# Editing a minibinder against a bacterial regulatory protein

The target, a bacterial regulatory protein or one domain of it: MAAVTTEVLNIGFGNVVLRPRIVAILSARSSKDSKAVFSEPMKRLRDDAREAGRLVDATCGRRTQTLIVTDSGHVILSAIQSSTLAQRLGGSDEIRERT

The starting binder, 90 residues long: DEPDFTIDIILYYNASDNFEALLKELVEGSGNGDDEEVRKELKKVLKRFRKLGKKEDEEDSEQERKELLQYFEKFIKKNFGLNVSFTIVN

Modelled complex:
């Protein structure tokens, strides 16, 4: 079955986001061991969205792994790793990081 | 010398409308960079990225966006001290 129109992205705990609304998905990892971290720039994005009344917490109390930014200016907190969300978006067409 | 973390940014489809605000917030206050020339360059890159995202296109447009993001990763690291890694997903 092909979803040719609007599809959703599963962001955990029964929450979904319309895929066309997604601008970017952000996460951070430590440069030393690649473990997930919640970097200062991501904290600032979250706090600014909260102040603007555009923060959505979809973590269900779990540790935030990912910020999802939408075209309405909302920031959604998710406990799902960004690599998992990228796979769910179905991306086979992606830019490679250069070394 | 090396930043403590890398921010992985996955850009979905046509991200141009809100990408400017996202980048401004990510870089503002980070790496102690707040330079007018840097802000002018940021605006230029974002304008180019928006233009490329509106070409329905095509193979050349996608390659140009990839090259622009690679330039942008280096620009951000040099001027803000942030390691970012961009990936585009359709």
């Amino acid at each position: 079955m092909a979803a040719v129109t609007t599809e959703v992205l599963n962001i955990g705990f029964g929450n979904v986001v319309l895929r066309p609304r997604i601008v970017a998905i952000l996460s951070a990892r430590s440069s030393k061991d690649s473990k997930a971290v919640f970097s200062e720039p991501m904290k600032r994005l979250r706090d600014d969205a909260r102040e603007a009344g555009r923060l959505v917490d979809a973590t269900c109390g779990r540790r935030t792994q990912t910020l999802i930014v939408t075209d309405s200016g909302h920031v959604i907190l998710s406990a799902i790793q960004s690599s998992t969300l990228a796979q769910r978006l179905g991306g086979s067409d992606e830019i490679r990081e250069r070394t | 010398d090396e930043p403590d973390f890398t921010i992985d940014i996955i850009l979905y489809y046509n991200a141009s409308d809100n990408f400017e605000a996202l980048l401004k917030e990510l870089v503002e206050g980070s790496g102690n960079g707040d330079d007018e020339e840097v802000r002018k360059e940021l605006k230029k890159v974002l304008k180019r990225f928006r233009k490329l995202g509106k070409k329905e296109d095509e193979e050349d447009s996608e390659q140009e966006r990839k090259e622009l993001l690679q330039y942008f990763e280096k620009f951000i690291k040099k001027n803000f001290g942030l390691n970012v890694s961009f990936t585009i997903v359709n």

The binder's first strand pairs with the target's strand from Val23 to Arg29. Beside it, the binder's first helix covers a largely hydrophobic patch formed by the target's Leu26, Pro41, Leu45 and Val69, with Arg44, Asp48 and Asp71 at the rim.

Every structure and effect described here is a computed prediction, and no binding was measured. Each mutant is built from the best design so far, the incumbent, and compared with it.

## The first helix and the paired strand

The first mutant has isoleucine in place of binder Asn18, which rests against target Asp71 and hydrogen-bonds to its backbone. It is expected to be a much weaker binder, and the starting design stays. No reliable complex emerges, perhaps because a branched hydrocarbon suits this polar rim poorly.

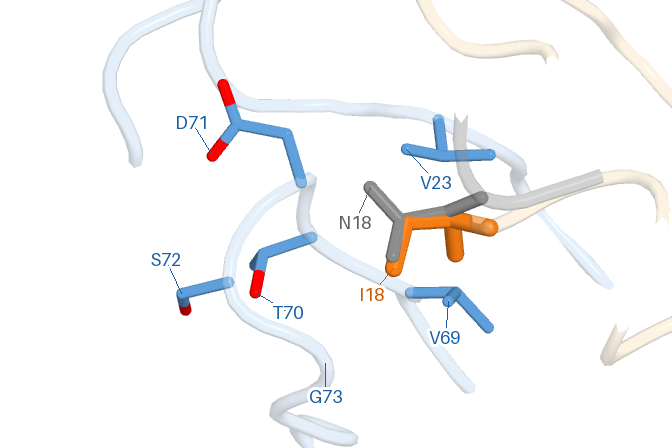
Isoleucine in place of binder Asn18 near target Val69 and Asp71, with the old side chain gray, the new one orange and target residues blue. These views use one predicted model apiece and draw its polar contacts as dashes; the discussion ignores those that don't recur across predictions.

Next come tyrosine in place of binder Phe5, isoleucine in place of Thr6 and glutamine in place of Ala15. Phe5 lies on target Ser39 and Pro41, Thr6 pairs with target Arg29, and Ala15 has no lasting contact. The set is predicted to be beneficial and becomes the incumbent. Tyr5 keeps the ring's packing, Ile6 also reaches target Ser31, and Gln15 touches target Val23 and hydrogen-bonds to the Pro20 backbone. These additions may outweigh hydrogen bonds lost at binder positions 5 and 18, though no edit can be credited alone.

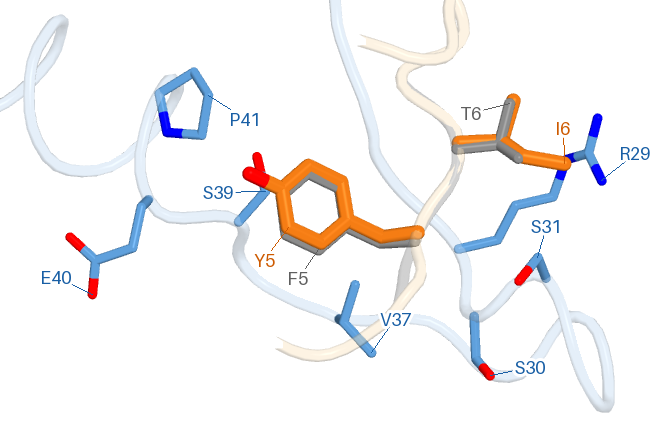
Tyrosine and isoleucine in place of binder Phe5 and Thr6, near target Arg29, Ser31 and Pro41.

Another mutant puts glutamine in place of binder Asp4, histidine in place of Asp8 and tyrosine in place of Ile10. Asp4 hydrogen-bonds to target Ser31, Asp8 forms a salt bridge with target Arg29, and Ile10 sits against target Ile25, Ser82 and Ala86. The prediction is strongly deleterious, with no dependable pose. Losing the charge pair and crowding the site of Ile10 are both plausible causes.

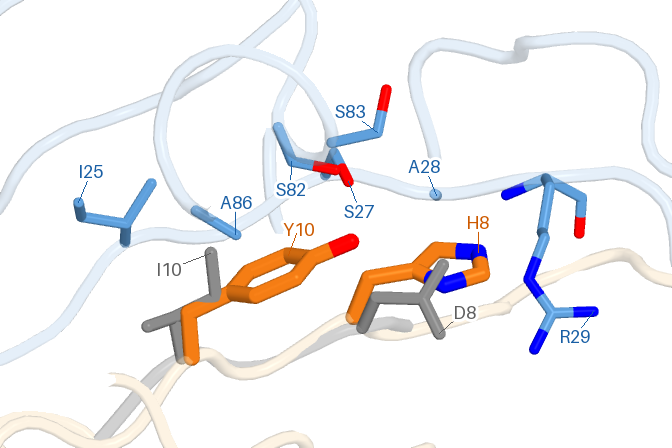
Tyrosine and histidine in place of binder Ile10 and Asp8, overlaid on the incumbent's pose near target Ile25, Arg29 and Ala86.

Arginine in place of binder Ile10 is then combined with leucine in place of Ile9, which touches target Leu26, and tyrosine in place of Phe19, which grazes target Val23. A much weaker binder is expected. Its placement is uncertain, but a long, charged side chain would seem ill suited to the mostly nonpolar site of Ile10.

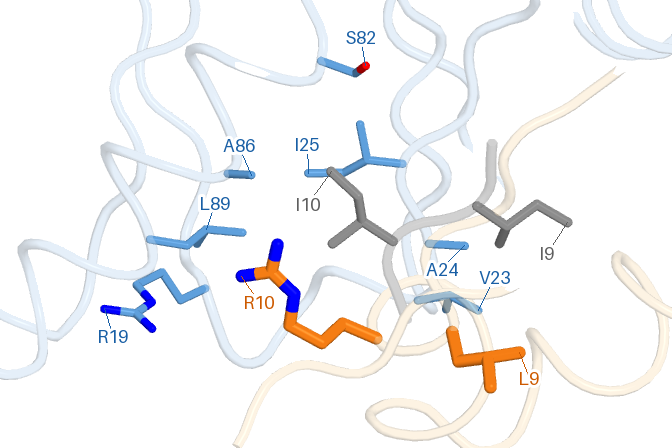
Arginine and leucine in place of binder Ile10 and Ile9, overlaid on the incumbent's pose near target Ile25 and Ala86.

The following mutant has glutamate in place of binder Asp8, the partner of target Arg29, with aspartate in place of Asn14 and glutamine in place of Leu22. Asn14 makes no persistent contact, while Leu22 covers target Leu45 and Val69. These edits are predicted to be highly deleterious, and the complex is left undefined. Glutamate keeps the charge but may reach too far, and glutamine brings an amide to a greasy patch.

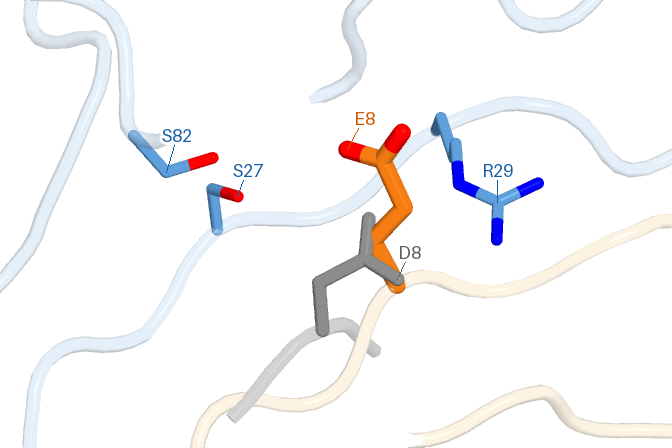
Glutamate in place of binder Asp8, overlaid on the incumbent's pose near target Ser27 and Arg29.

## The strand's ends and the helix rim

Asparagine in place of binder Tyr12 exchanges a ring that, in the incumbent, only brushes target Arg19, Pro20, Ile22 and Val23. This mutant is expected to be a stronger binder and takes over as incumbent. Asn12 hydrogen-bonds to the backbone of target Arg19 and Ile22 and pairs main chain to main chain with Val23. Binder Gln15 also gains a hydrogen bond to target Asp71, while Asn18 loses touch with it. The short amide probably satisfies exposed backbone groups that the ring could not.

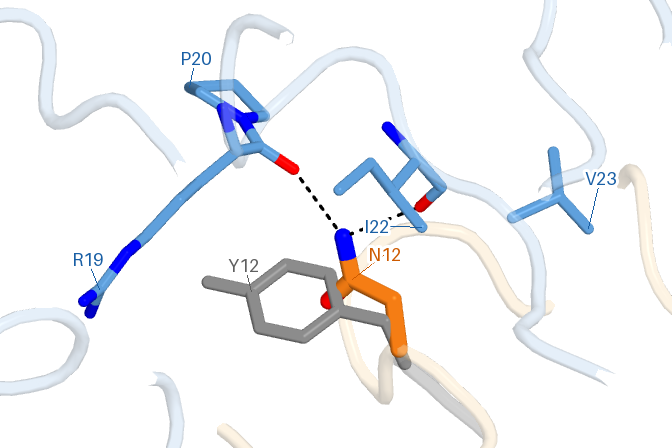
Asparagine in place of binder Tyr12, beside target Arg19, Ile22 and Val23.

Three hydrophobic exchanges follow: leucine in place of binder Ile6, phenylalanine in place of Ile9 and leucine in place of Phe19. The old residues touch target Arg29, Leu26 and, lightly, Val23, respectively. The mutant is predicted to bind far more weakly and finds no trustworthy pose. Hydrophobicity alone seems insufficient, perhaps because isoleucine's branching favors the strand shape.

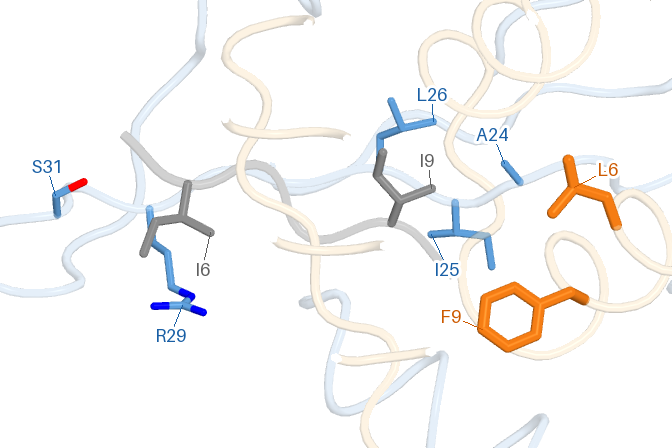
Leucine and phenylalanine in place of binder Ile6 and Ile9, overlaid on the incumbent's pose near target Leu26 and Arg29.

Lysine in place of binder Tyr5 comes with isoleucine in place of Glu25 and aspartate in place of Asn90. Tyr5 lies on target Ser39 and Pro41, Glu25 touches target Leu45 near the like-charged Asp48, and Asn90 has no stable partner. The combination is predicted to be severely deleterious. No clear complex forms, and the loss of a flat ring against proline is one possible reason.

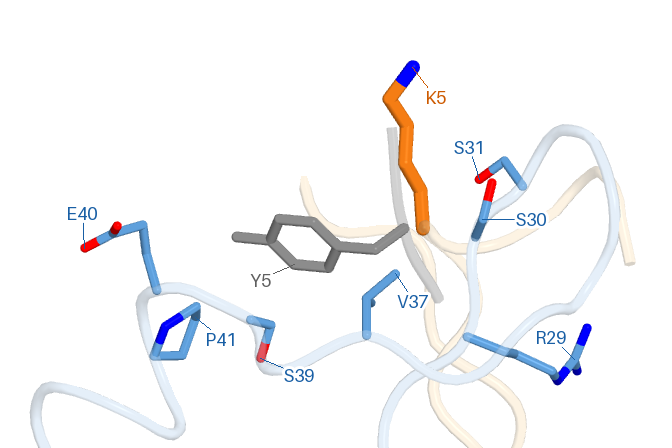
Lysine in place of binder Tyr5, overlaid on the incumbent's pose near target Ser39 and Pro41.

The next edits are alanine in place of binder Ile6, which leans on target Arg29, and histidine in place of both Gln15 and Glu25. Gln15 hydrogen-bonds to target Pro20 and Asp71, and Glu25 sits near target Asp48. This mutant is expected to be a weaker binder. His25 gains a hydrogen bond to Asp48, but His15 loses the one to Asp71, and neither Ala6 nor binder Asp8 packs against Arg29. The losses apparently outweigh the gain.

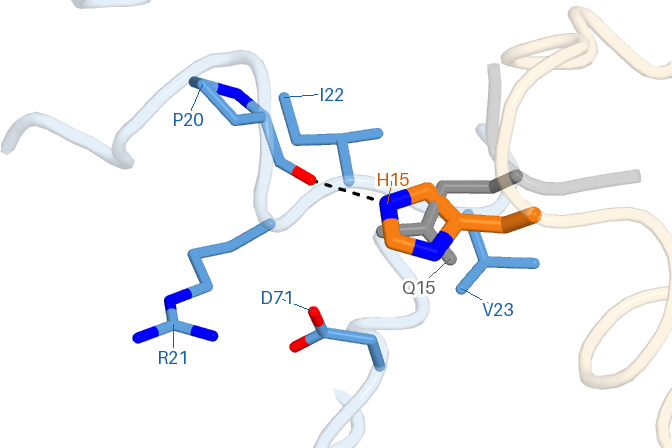
Histidine in place of binder Gln15, near target Pro20, Val23 and Asp71.

Alanine in place of binder Ile6 returns, now with leucine in place of Asp8 and glutamate in place of Leu26. Ile6 and Asp8 both contact target Arg29, and the binder's Leu26 meets the target's Leu26 and Leu45. The predicted effect is strongly deleterious, without a credible pose. Removing a salt bridge and pushing a charge into a hydrophobic patch could each contribute.

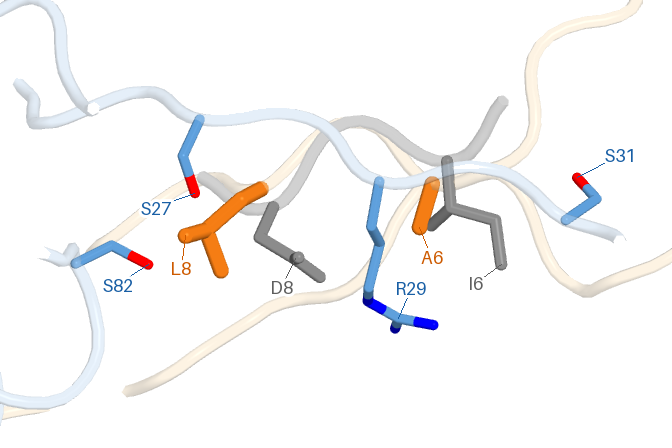
Leucine and alanine in place of binder Asp8 and Ile6, overlaid on the incumbent's pose near target Arg29 and Ser31.

Valine in place of binder Ile7 is joined by tyrosine in place of Asn12 and phenylalanine in place of Leu26. Ile7 touches target Pro41, Asn12 bonds to the backbone of target Arg19 and Ile22, and binder Leu26 covers target Leu26 and Leu45. A weaker binder is expected. Phe26 reaches Pro41, but Val7 only skims the target. Tyr12 gives up the amide's hydrogen bonds and binder Gln15 loses target Asp71, which probably undoes the earlier gain.

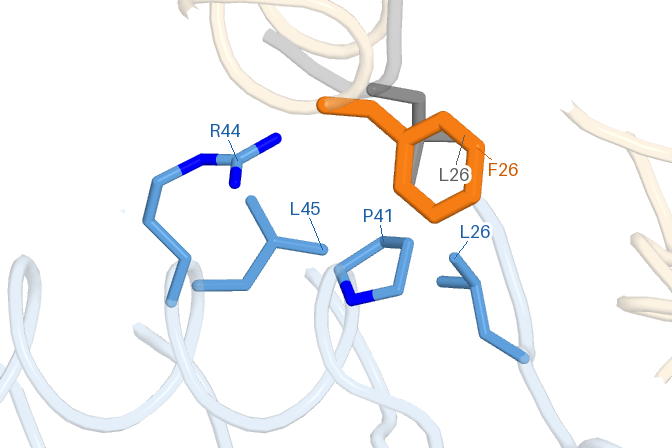
Phenylalanine in place of binder Leu26, near target Leu26, Pro41 and Leu45.

## The loops and outlying positions

This mutant carries lysine in place of binder Glu28, valine in place of Leu46 and glutamine in place of Asn90. Glu28 sits close to the like-charged target Asp48, and the other two have no regular target contact. The edits are predicted to be beneficial and are carried forward in a new incumbent. Lys28 forms a salt bridge with Asp48, and its backbone hydrogen-bonds to target Arg44. Nearby packing shifts, bringing binder Leu22 onto target Val23 and Leu82 onto Pro41. Turning repulsion into attraction is the likeliest explanation, although the lysine is not tested alone.

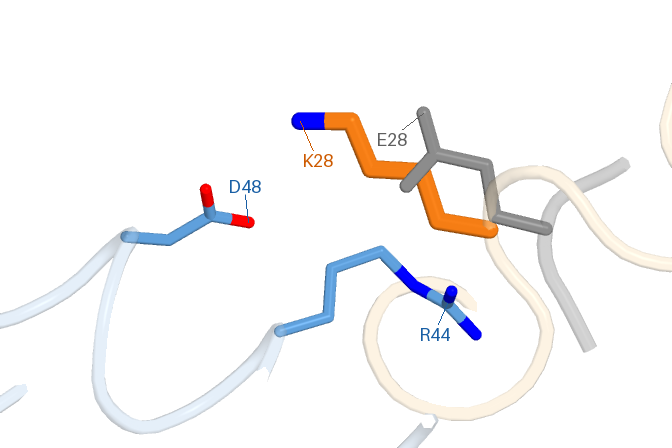
Lysine in place of binder Glu28, beside target Arg44 and Asp48.

Next are alanine in place of binder Pro3, lysine in place of Arg48 and arginine in place of Gln63, none of which holds a lasting contact with the target. The mutant is expected to be a far weaker binder, with no reliable placement. The contacts do not explain this result.

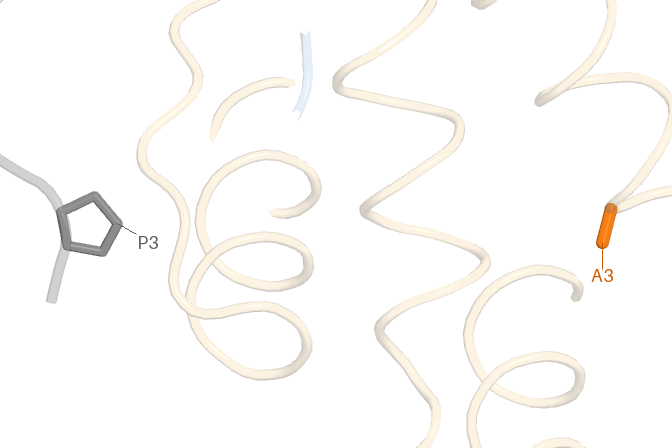
Alanine in place of binder Pro3, overlaid on the incumbent's pose, with no target residue near enough to draw.

## The strand's side chains and their neighbors

Valine in place of binder Ile6 accompanies glutamine in place of both Asn12 and Glu25. Ile6 touches target Arg29 and Ser31, Asn12 bonds to the backbone of target Arg19, Ile22 and Val23, and Glu25 lies near target Asp48. Together the edits are predicted to be deleterious. Gln25 sheds the like charge and touches target Leu45, but Val6 no longer reaches Ser31. Gln12 keeps the bonds to Arg19 and Ile22 yet loses the pairing with Val23, suggesting that the longer amide displaces the strand's end.

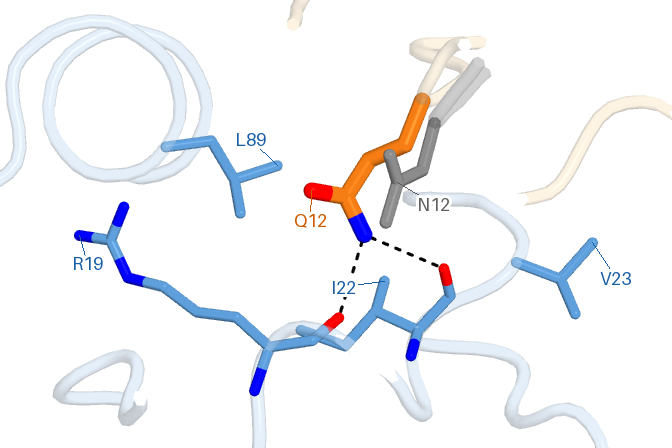
Glutamine in place of binder Asn12, near target Arg19, Ile22, Val23 and Leu89.

Glutamine in place of binder Asn12 is then tried alone, against the same stretch of target backbone. This mutant is expected to be a much weaker binder and has no dependable pose. One extra methylene appears to matter here, though it is unclear why the edit fares worse alone than with companions.

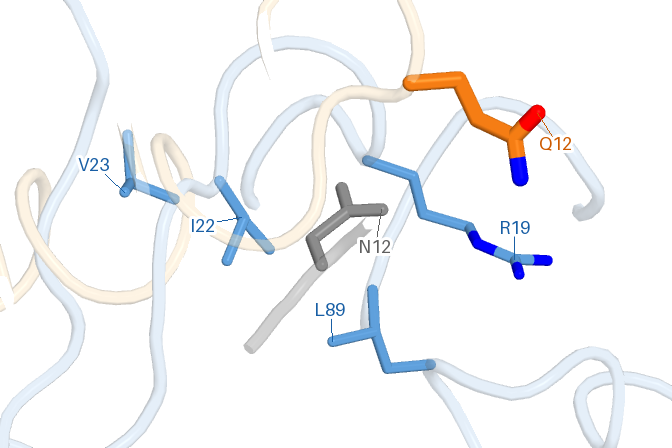
Glutamine in place of binder Asn12, overlaid on the incumbent's pose near target Arg19, Ile22 and Val23.

Another set puts valine in place of both binder Ile7 and Gln15, and isoleucine in place of Leu26. Ile7 rests on target Pro41, Gln15 links target Pro20 and Asp71, and binder Leu26 now only grazes the hydrophobic patch. The prediction is deleterious. Ile26 settles against target Leu26, but Val7 makes only glancing contact and Val15 has no lasting partner. The shorter side chains probably lack the reach, and valine cannot replace the amide's hydrogen bonds.

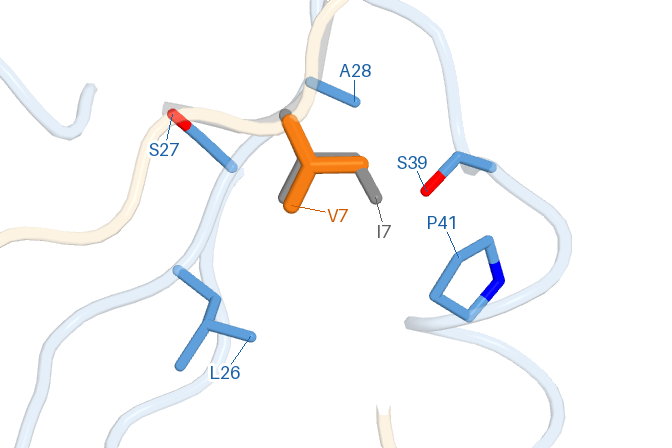
Valine in place of binder Ile7, near target Leu26, Ser39 and Pro41.

Alanine in place of binder Ile6 is next combined with asparagine in place of Asp8 and isoleucine in place of Phe19. Ile6 and Asp8 flank target Arg29, and Phe19 lies on target Val23. The result is expected to be a weaker binder. Strand pairing survives, but both side chains let go of Arg29, Ile19 hardly meets Val23, and binder Lys28 loses its salt bridge. Backbone pairing evidently needs support from the side chains.

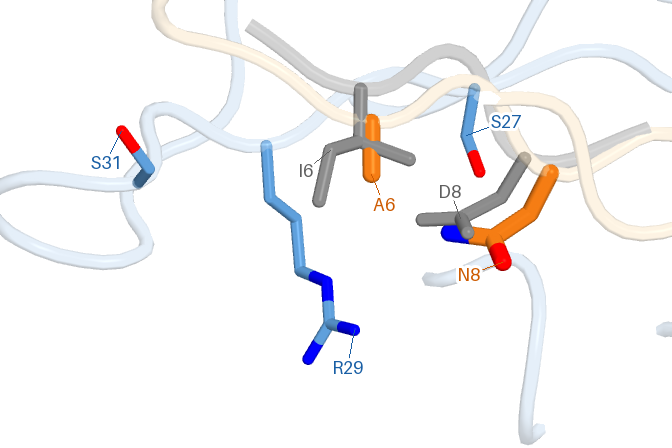
Asparagine and alanine in place of binder Asp8 and Ile6, near target Ser27, Arg29 and Ser31.

Glutamate in place of binder Ile9 comes with phenylalanine in place of Glu25 and lysine in place of Leu82. Ile9 touches target Leu26, Glu25 neighbors target Asp48, and Leu82 touches target Pro41. These edits are predicted to be highly deleterious, leaving the pose unresolved. Putting charges at hydrophobic contacts may cost more than any relief of repulsion at position 25.

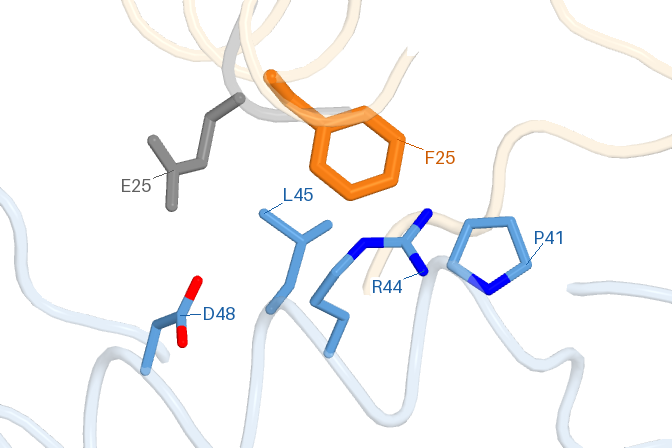
Phenylalanine in place of binder Glu25, overlaid on the incumbent's pose near target Leu45 and Asp48.

Arginine in place of binder Tyr5 exchanges the ring that covers target Val37, Ser39 and Pro41. A much weaker binder is expected, and no convincing complex appears. This single edit agrees with the earlier lysine mutant in suggesting that a flexible, positive side chain cannot stand in for the ring.

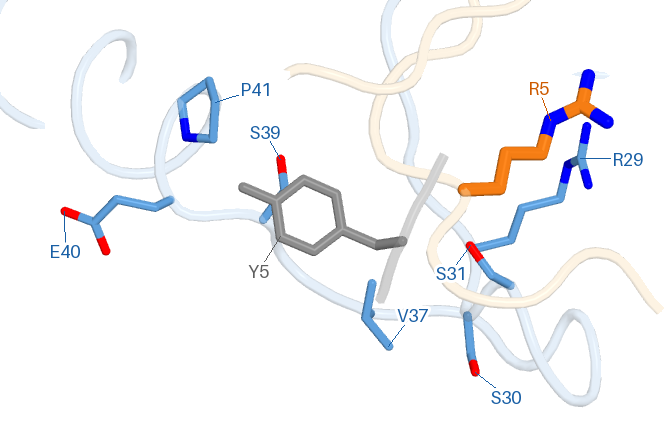
Arginine in place of binder Tyr5, overlaid on the incumbent's pose near target Val37, Ser39 and Pro41.

## The whole interface

The best design overall is the remaining incumbent: DEPDYIIDIILNYNQSDNFEALLKELVKGSGNGDDEEVRKELKKVVKRFRKLGKKEDEEDSEQERKELLQYFEKFIKKNFGLNVSFTIVQ

It carries Tyr5, Ile6, Asn12, Gln15, Lys28, Val46 and Gln90. Its interface is modelled with confidence, and it is expected to be a much stronger binder than the starting design.

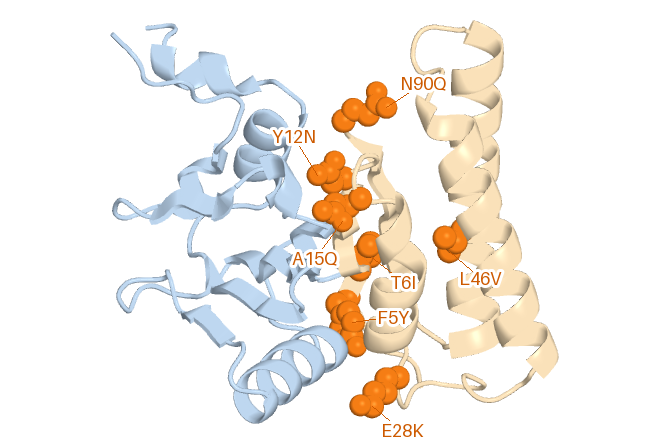
The final complex, with the target pale blue, the binder pale orange and side chains that differ from the start as orange spheres.

The predictions favor a binder strand paired along the target from Val23 to Ser31. On that strand they favor an aromatic ring at position 5 over target Pro41, isoleucines at 6, 7, 9 and 10, and aspartate at 8 opposite target Arg29. At the strand's end, they prefer asparagine at 12 for the backbone of target Arg19 and Ile22, followed by glutamine at 15 to reach target Pro20 and Asp71. Around the helix, they favor hydrophobic binder residues at 19, 22, 26 and 82, and lysine at 28 facing target Asp48.

Single edits argue most directly against arginine at binder position 5, tyrosine or glutamine at 12, and isoleucine at 18. With less certainty, because the edits come in groups, the predictions also disfavor shortening the strand's isoleucines, replacing Asp8, and placing charged or polar groups at the hydrophobic contacts.